Substitutions in a minibinder designed against an Intrasporangiaceae flavin-nucleotide-binding protein

The target was a flavin-nucleotide-binding protein from Intrasporangiaceae.

Target sequence: MTTSPPPTDQLPESECWNLLRQGVIGRLAVVADDGPDIFPINYVVDHGSIVFRTAAGRKLSSSTGHPVAFEVDGYDDGDATAWSVVVRGHAHEIRDTDEVIEALALPLFPWHAGPKPRFMRIAAAAVTGRRLHVTGGFTRA

Starting minibinder sequence: SREKRKRILRAIMKAVDKDPEDFDENREDYLRAYEEENGEELDDDDLDLIDQAVIVFKAVVREQRAQ

Modelled complex:
Amino acid sequence: MTTSPPPTDQLPESECWNLLRQGVIGRLAVVADDGPDIFPINYVVDHGSIVFRTAAGRKLSSSTGHPVAFEVDGYDDGDATAWSVVVRGHAHEIRDTDEVIEALALPLFPWHAGPKPRFMRIAAAAVTGRRLHVTGGFTRA
Amino acid sequence: SREKRKRILRAIMKAVDKDPEDFDENREDYLRAYEEENGEELDDDDLDLIDQAVIVFKAVVREQRAQ
Repeated sequence: MTTSPPPTDQLPESECWNLLRQGVIGRLAVVADDGPDIFPINYVVDHGSIVFRTAAGRKLSSSTGHPVAFEVDGYDDGDATAWSVVVRGHAHEIRDTDEVIEALALPLFPWHAGPKPRFMRIAAAAVTGRRLHVTGGFTRA
Repeated sequence: SREKRKRILRAIMKAVDKDPEDFDENREDYLRAYEEENGEELDDDDLDLIDQAVIVFKAVVREQRAQ
């Protein structure tokens, strides 16, 4: 008998965005020519969108809006819950000069060396989130 | 502040667009001129921003001229 977790507390959209604003790294899922791919990105939330830099903007070289999913998760030690948020939408490169200046002014904190000359924006079409209570799996640190 | 960062970025974009190689060769002169003209100091965070922005602006300028 497979027990599904009880219907998880689905997070309201506003809480999903609050959790996203607290993070710095997430997972971007894309559909590439050779199949799906996932890679980590450092990001910031900007007015209901996700902005990030990439050294290899060519993975998303189709500039007309690539379908993507973006995921962040974490663990709340205080109430022993794990959570995840998924943003689904389309990613496109920021190319307009004024928009590039606005993106550079965002508090994006590149955490590794190397040039990342391109800015991408994920326009969110859907945001979903879940919170699960963790049973028996975590002890006091 | 965000407005200071945008002021810096606009000045740097203009300089890089005009002559990116001269900017590379004379970076400190450009930065000193900015500070004198605007009465502002560039702290370490501003300098990091400028270094990142130059990379981005050169890519933007190169792509626009190639089209």

All structures and binding outcomes described here were predicted by computation, and none was measured experimentally.

In design 1, the predicted consequence of M13->Y was strengthened binding. M13, in helix 1 of the binder, had rested against target T97. The tyrosine kept that contact and added a hydrogen bond to T97, and binder Q64 also became hydrogen-bonded to this threonine. A side chain with a polar end may have suited the partly polar site better than methionine did. This variant became the working design.

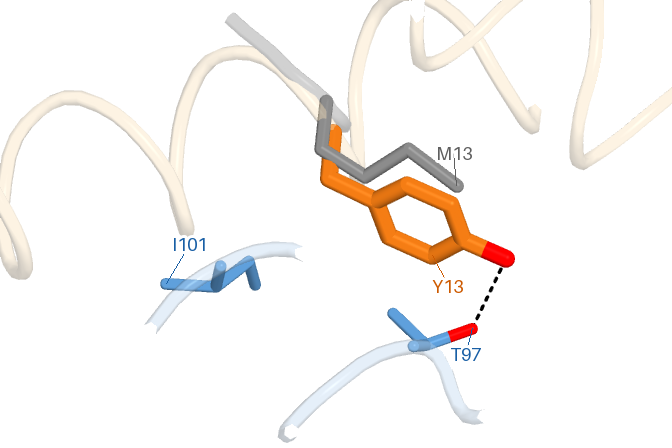
M13->Y beside target T97 and I101, with the old side chain in gray, the new one in orange and the target residues in blue. These views use one predicted model apiece and draw its polar contacts as dashes; the text follows the consensus of the predictions, so the two can differ.

Design 2 added A59->V, which was predicted to improve binding. The alanine, in binder helix 3, had only grazed target P117, whereas the valine sat against it. The extra methyl groups probably filled a small gap beside the nonpolar proline ring. The substitution was carried forward.

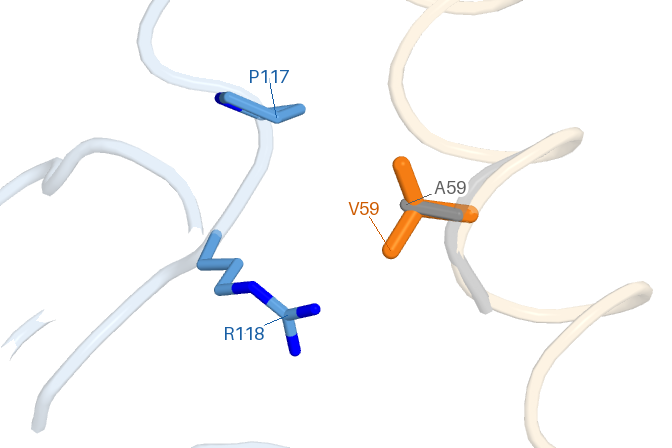
A59->V with target P117 and R118.

Bearing Y13->I/Q52->R, design 3 was expected to bind less strongly than the working design. Binder I13 scarcely reached target T97, against which the tyrosine had lain. In helix 3, binder Q52 had formed a hydrogen bond to target R53 and touched target P110, but the arginine found no lasting partner, perhaps because R53 repelled its positive charge. Elsewhere, binder F57 lost contact with target I101 and L104, and binder V60 exchanged target V100 for R95, while binder R2 and K6 gained contacts with target L106 and A105, respectively. The decline could not be assigned to either substitution alone, and neither was kept.

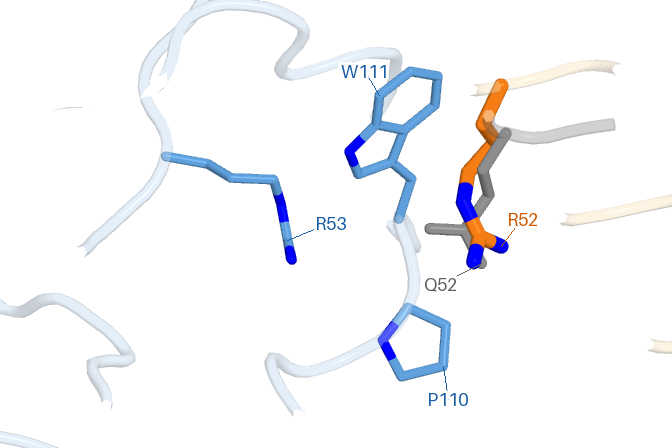
Q52->R with target R53, P110 and W111.

After D17->Y/Q52->D in design 4, the modelled interface was about as stable as before. Binder position 17, in helix 1, had no persistent contact with the target as either residue. Binder D52 formed a salt bridge with target R53 in place of the glutamine's hydrogen bond, but no longer touched target P110. Binder A53 also parted from target L104, while binder R2 gained a hydrogen bond to the backbone of target A105. The polar gains may have offset the lost packing. The working design was left unchanged.

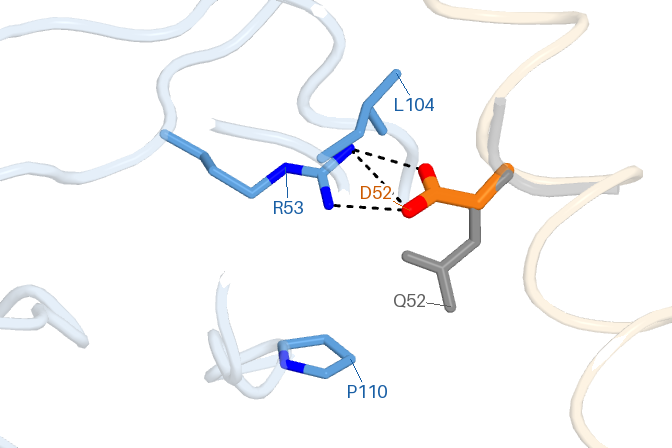
Q52->D with target R53, L104 and P110.

For F57->L, in design 5, the predicted outcome was a loss of affinity. From binder helix 3, the phenylalanine had spanned target I101 and L104, which lay about a turn apart on a target helix. Leucine reached only L104, and the hydrogen bond between binder Q52 and target R53 disappeared as well. Hydrophobic character alone therefore seemed insufficient here without the reach of the aromatic ring. F57 was retained.

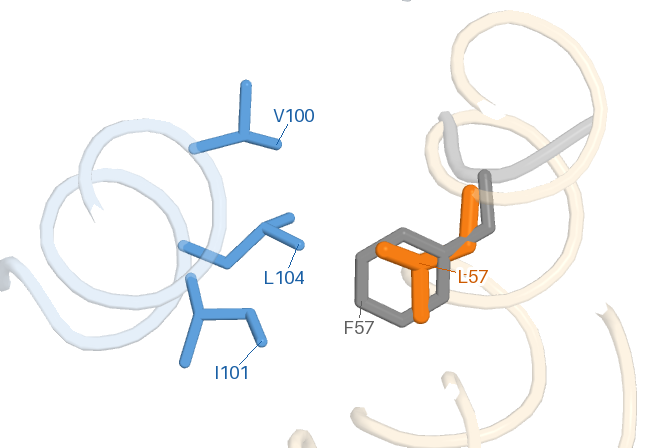
F57->L with target V100, I101 and L104.

The computed consequence of R5->Q/L49->F, in design 6, was essentially preserved binding. R5, in binder helix 1, had donated a hydrogen bond to the backbone of target A105, which the shorter glutamine only brushed. In binder helix 3, F49 settled against target L104, which the leucine had hardly reached. Target A105 also gained a contact with binder K6 and lost its contact with binder L9. These changes may have cancelled, or each may have mattered little. Neither substitution was adopted.

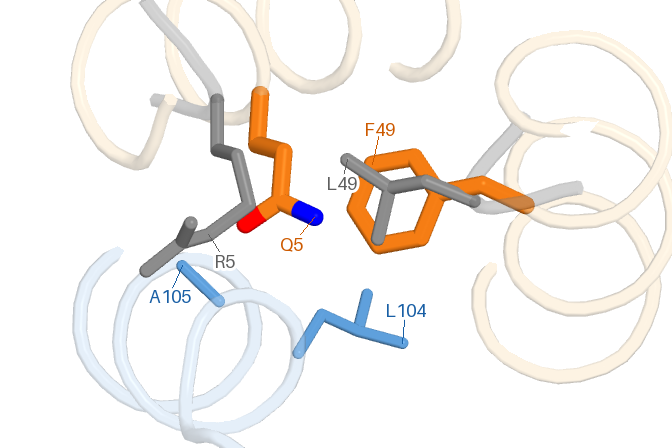
R5->Q/L49->F with target L104 and A105.

In design 7, E63->Y was predicted to impair binding. E63, near the end of binder helix 3, had formed salt bridges with target R95 and R118, although it also lay close to the negative charge of target E93. The tyrosine lay against E93 and R95 and formed a hydrogen bond to R118. These neutral contacts apparently did not compensate for the lost salt bridges, even with the like-charge pairing removed. The working design kept its glutamate.

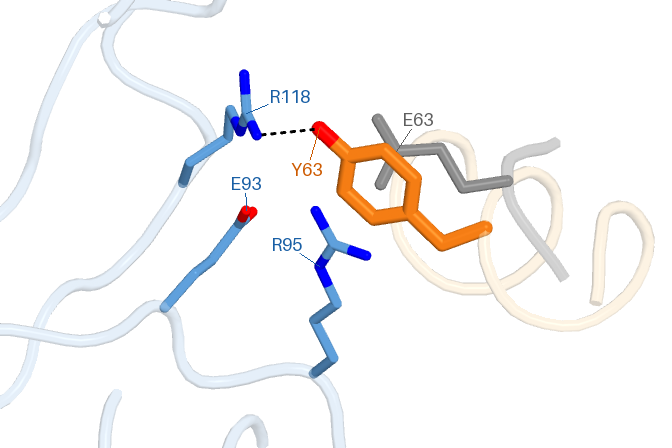
E63->Y with target E93, R95 and R118.

Bearing K6->L/E63->D, design 8 was computed to bind the target more strongly. K6, in binder helix 1, had leaned on target E102 and formed a salt bridge with it. Leucine gave up that charge pair but fitted against target I101, E102 and A105 together. Binder D63 reproduced the glutamate's contacts, with salt bridges to target R95 and R118 and with target E93 still nearby. The broader nonpolar contact at position 6 was the more visible change, but neither substitution was examined alone, so their contributions could not be separated. Both joined Y13 and V59 in the working design.

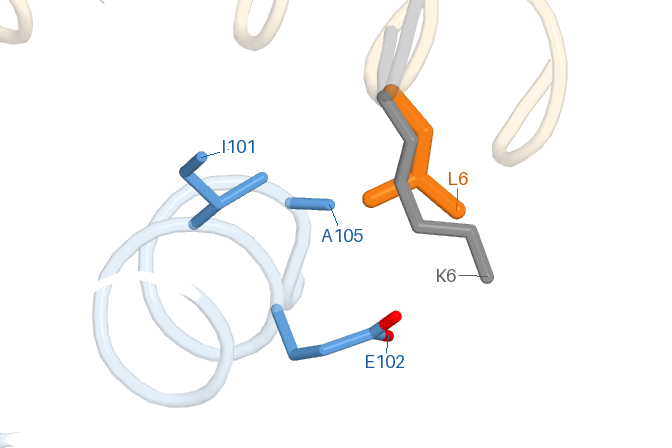
K6->L with target I101, E102 and A105.

The predicted interface after P20->A, in design 9, was about as stable as that of the working design. This position lay in binder helix 2, and neither proline nor alanine engaged the target in any sustained way, consistent with the neutral result. P20 was kept.

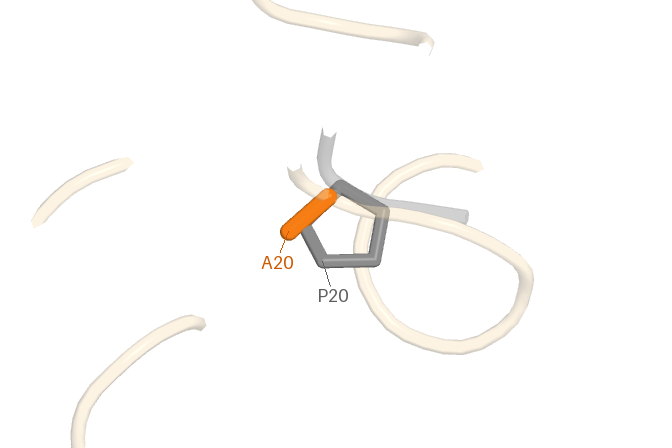
P20->A, with no target residue near enough to be drawn.

For R5->K/Q64->I, in design 10, the prediction was no appreciable change in affinity. Binder K5 rested on target A105 but lacked the arginine's hydrogen bond to its backbone. In helix 3, binder I64 only skimmed target T97, with which the glutamine had formed a hydrogen bond. The tolerance of both losses suggested that neither bond was essential, possibly because water can satisfy such polar groups about as well. The pair was not carried forward.

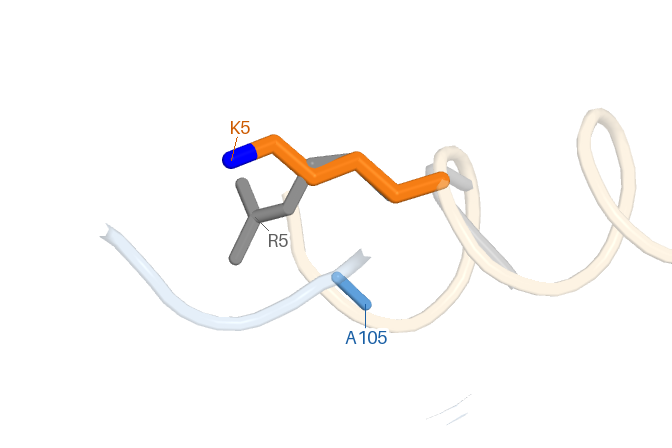
R5->K with target A105.

In design 11, the modelled consequence of L9->F was largely preserved binding. L9, in binder helix 1, had nestled among target I101, L104 and A105. Phenylalanine stayed in contact with L104 and A105 but not I101. The site thus appeared to accommodate a larger hydrophobic side chain without benefiting from it, and L9 remained in the working design.

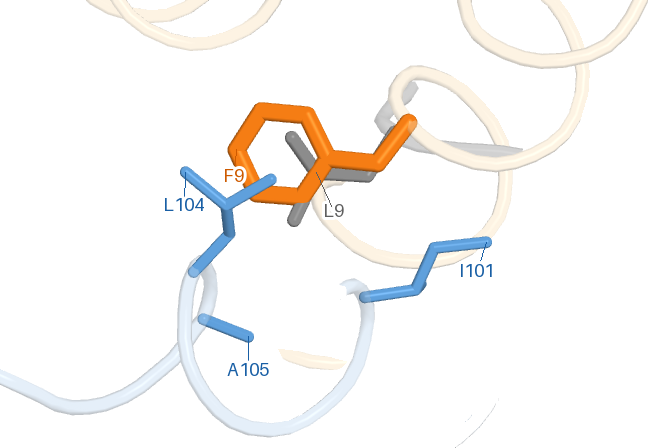
L9->F with target I101, L104 and A105.

Y13->N, in design 12, was expected to make little difference to binding. In the working design at this stage, binder Y13 lay against target T97 and I101 without its earlier hydrogen bond, and asparagine kept only the I101 contact. The aromatic ring therefore seemed dispensable. Tyrosine and asparagine both carry a polar group that methionine and isoleucine lack, but the contacts did not explain why the small residue did as well as the large one. Y13 was retained.

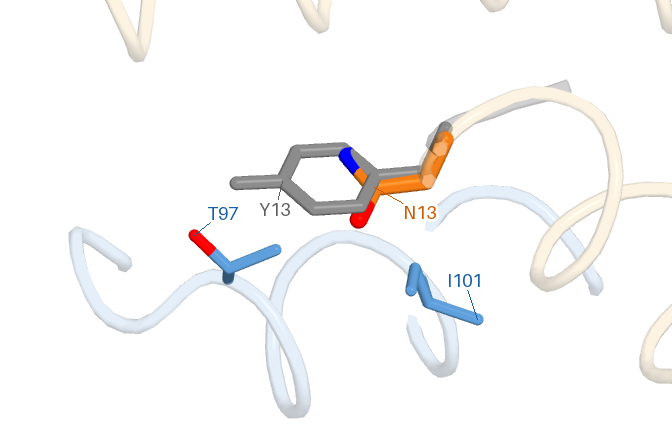
Y13->N with target T97 and I101.

Bearing L49->A, design 13 was predicted to bind with about the same strength as the working design. L49, in binder helix 3, had made only glancing contact with target L104, and alanine made no lasting contact at all. Binder R62 also ceased to lie near the like charge of target R118. Together with the neutral result of the design containing F49, this suggested that position 49 was peripheral. The substitution was not kept.

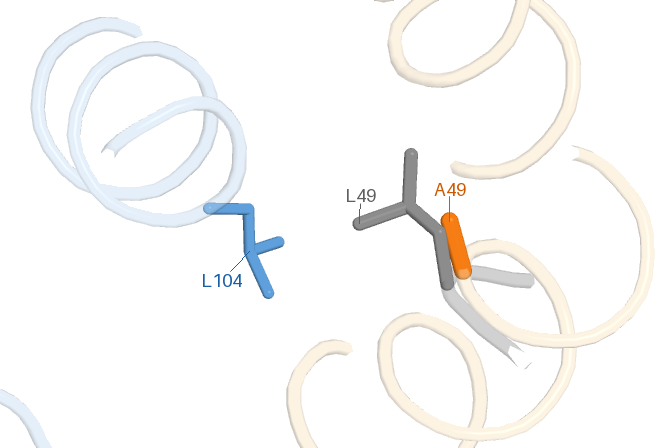
L49->A with target L104.

After A53->V/D63->G in design 14, the modelled interface was far less stable. Both positions lay in binder helix 3. Valine touched target L104 as the alanine had, but glycine, having no side chain, lost the salt bridges to target R95 and R118. Binder L6, R10 and F57 all lost contact with target I101, although binder R5 gained a hydrogen bond to the backbone of target L104. Removal of the negative charge was a likely contributor, given the result for E63->Y. Glycine may also have loosened the helix, and the bulkier valine may have displaced its neighbours, but the paired design could not distinguish these effects. Both substitutions were discarded.

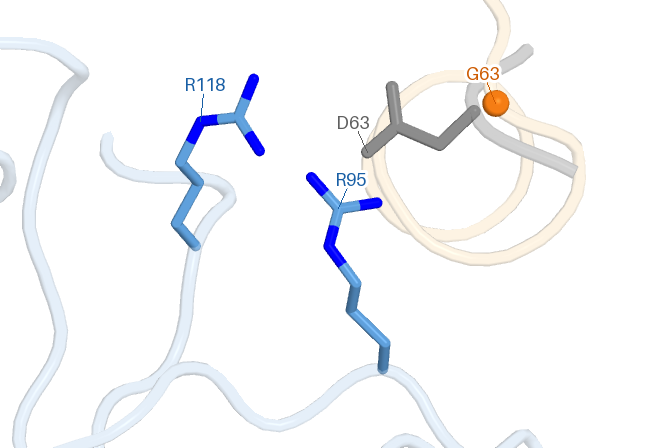
D63->G with target R95 and R118.

For Q52->D alone, in design 15, the predicted outcome was essentially unchanged affinity. Binder Q52 had formed a hydrogen bond to target R53 while lying against target P110 and W111. Aspartate made a salt bridge with R53 but gave up that packing, and binder A53 again separated from target L104. As in design 4, charge pairing appeared to be traded about evenly for close fit. Q52 was retained.

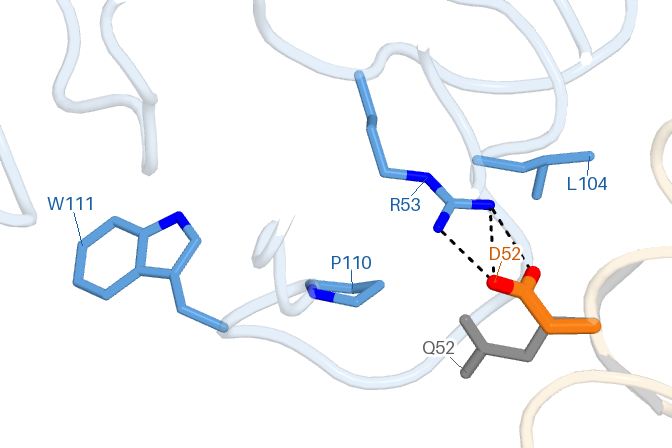
Q52->D with target R53, L104, P110 and W111.

In design 16, the computed consequence of I55->F was weakened binding. I55, in binder helix 3, had rested on target W111 in a loop. Phenylalanine kept that contact and extended to target P115 and P117, so the contacts alone did not account for the decline. The ring may have been too bulky to sit there without strain. The working design kept I55.

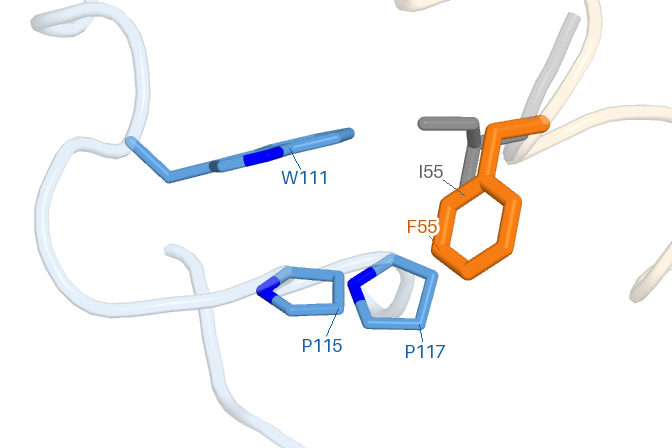
I55->F with target W111, P115 and P117.

The best design overall was design 8, which carried K6->L/M13->Y/A59->V/E63->D. Its predicted binding was far better than that of the starting minibinder, and its interface was modelled with confidence.

Final minibinder sequence: SREKRLRILRAIYKAVDKDPEDFDENREDYLRAYEEENGEELDDDDLDLIDQAVIVFKVVVRDQRAQ

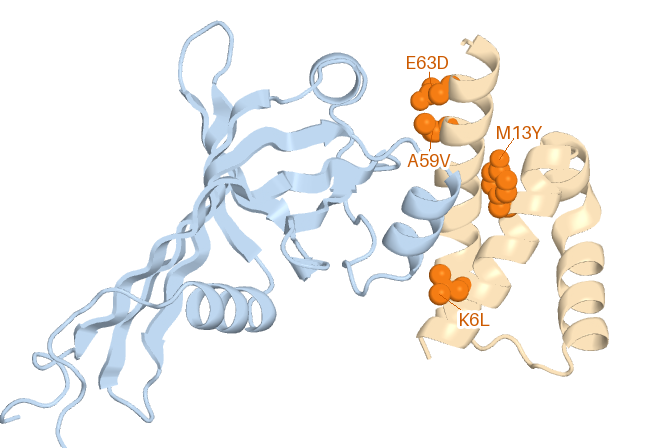
The whole final complex, with the target in pale blue, the binder in pale orange and the side chains that differ from the start as orange spheres.

Taken together, the predictions favored a binder whose helices 1 and 3 covered target I101, L104 and A105 with nonpolar side chains. Binder L6, L9, A53, V56 and F57 provided this cover, with phenylalanine preferred to leucine at position 57 and either accepted at position 9. Beside it, medium-sized branched residues suited the target loop, with binder I55 on target W111, binder V59 on target P117, and binder V56 touching both. Among polar positions, the predictions favored an acidic residue at binder position 63, paired with target R95 and R118. They accepted glutamine or aspartate at position 52, facing target R53, and tyrosine or asparagine at position 13, near target T97 and I101. Binder positions 5, 17, 20, 49 and 64 tolerated the substitutions examined, several of them only in pairs. The predictions argued against removing the charge at position 63, shrinking F57 to leucine or enlarging I55 to phenylalanine. Binder I13, R52 and V53 were also best avoided, though with less certainty, because each appeared only alongside another substitution.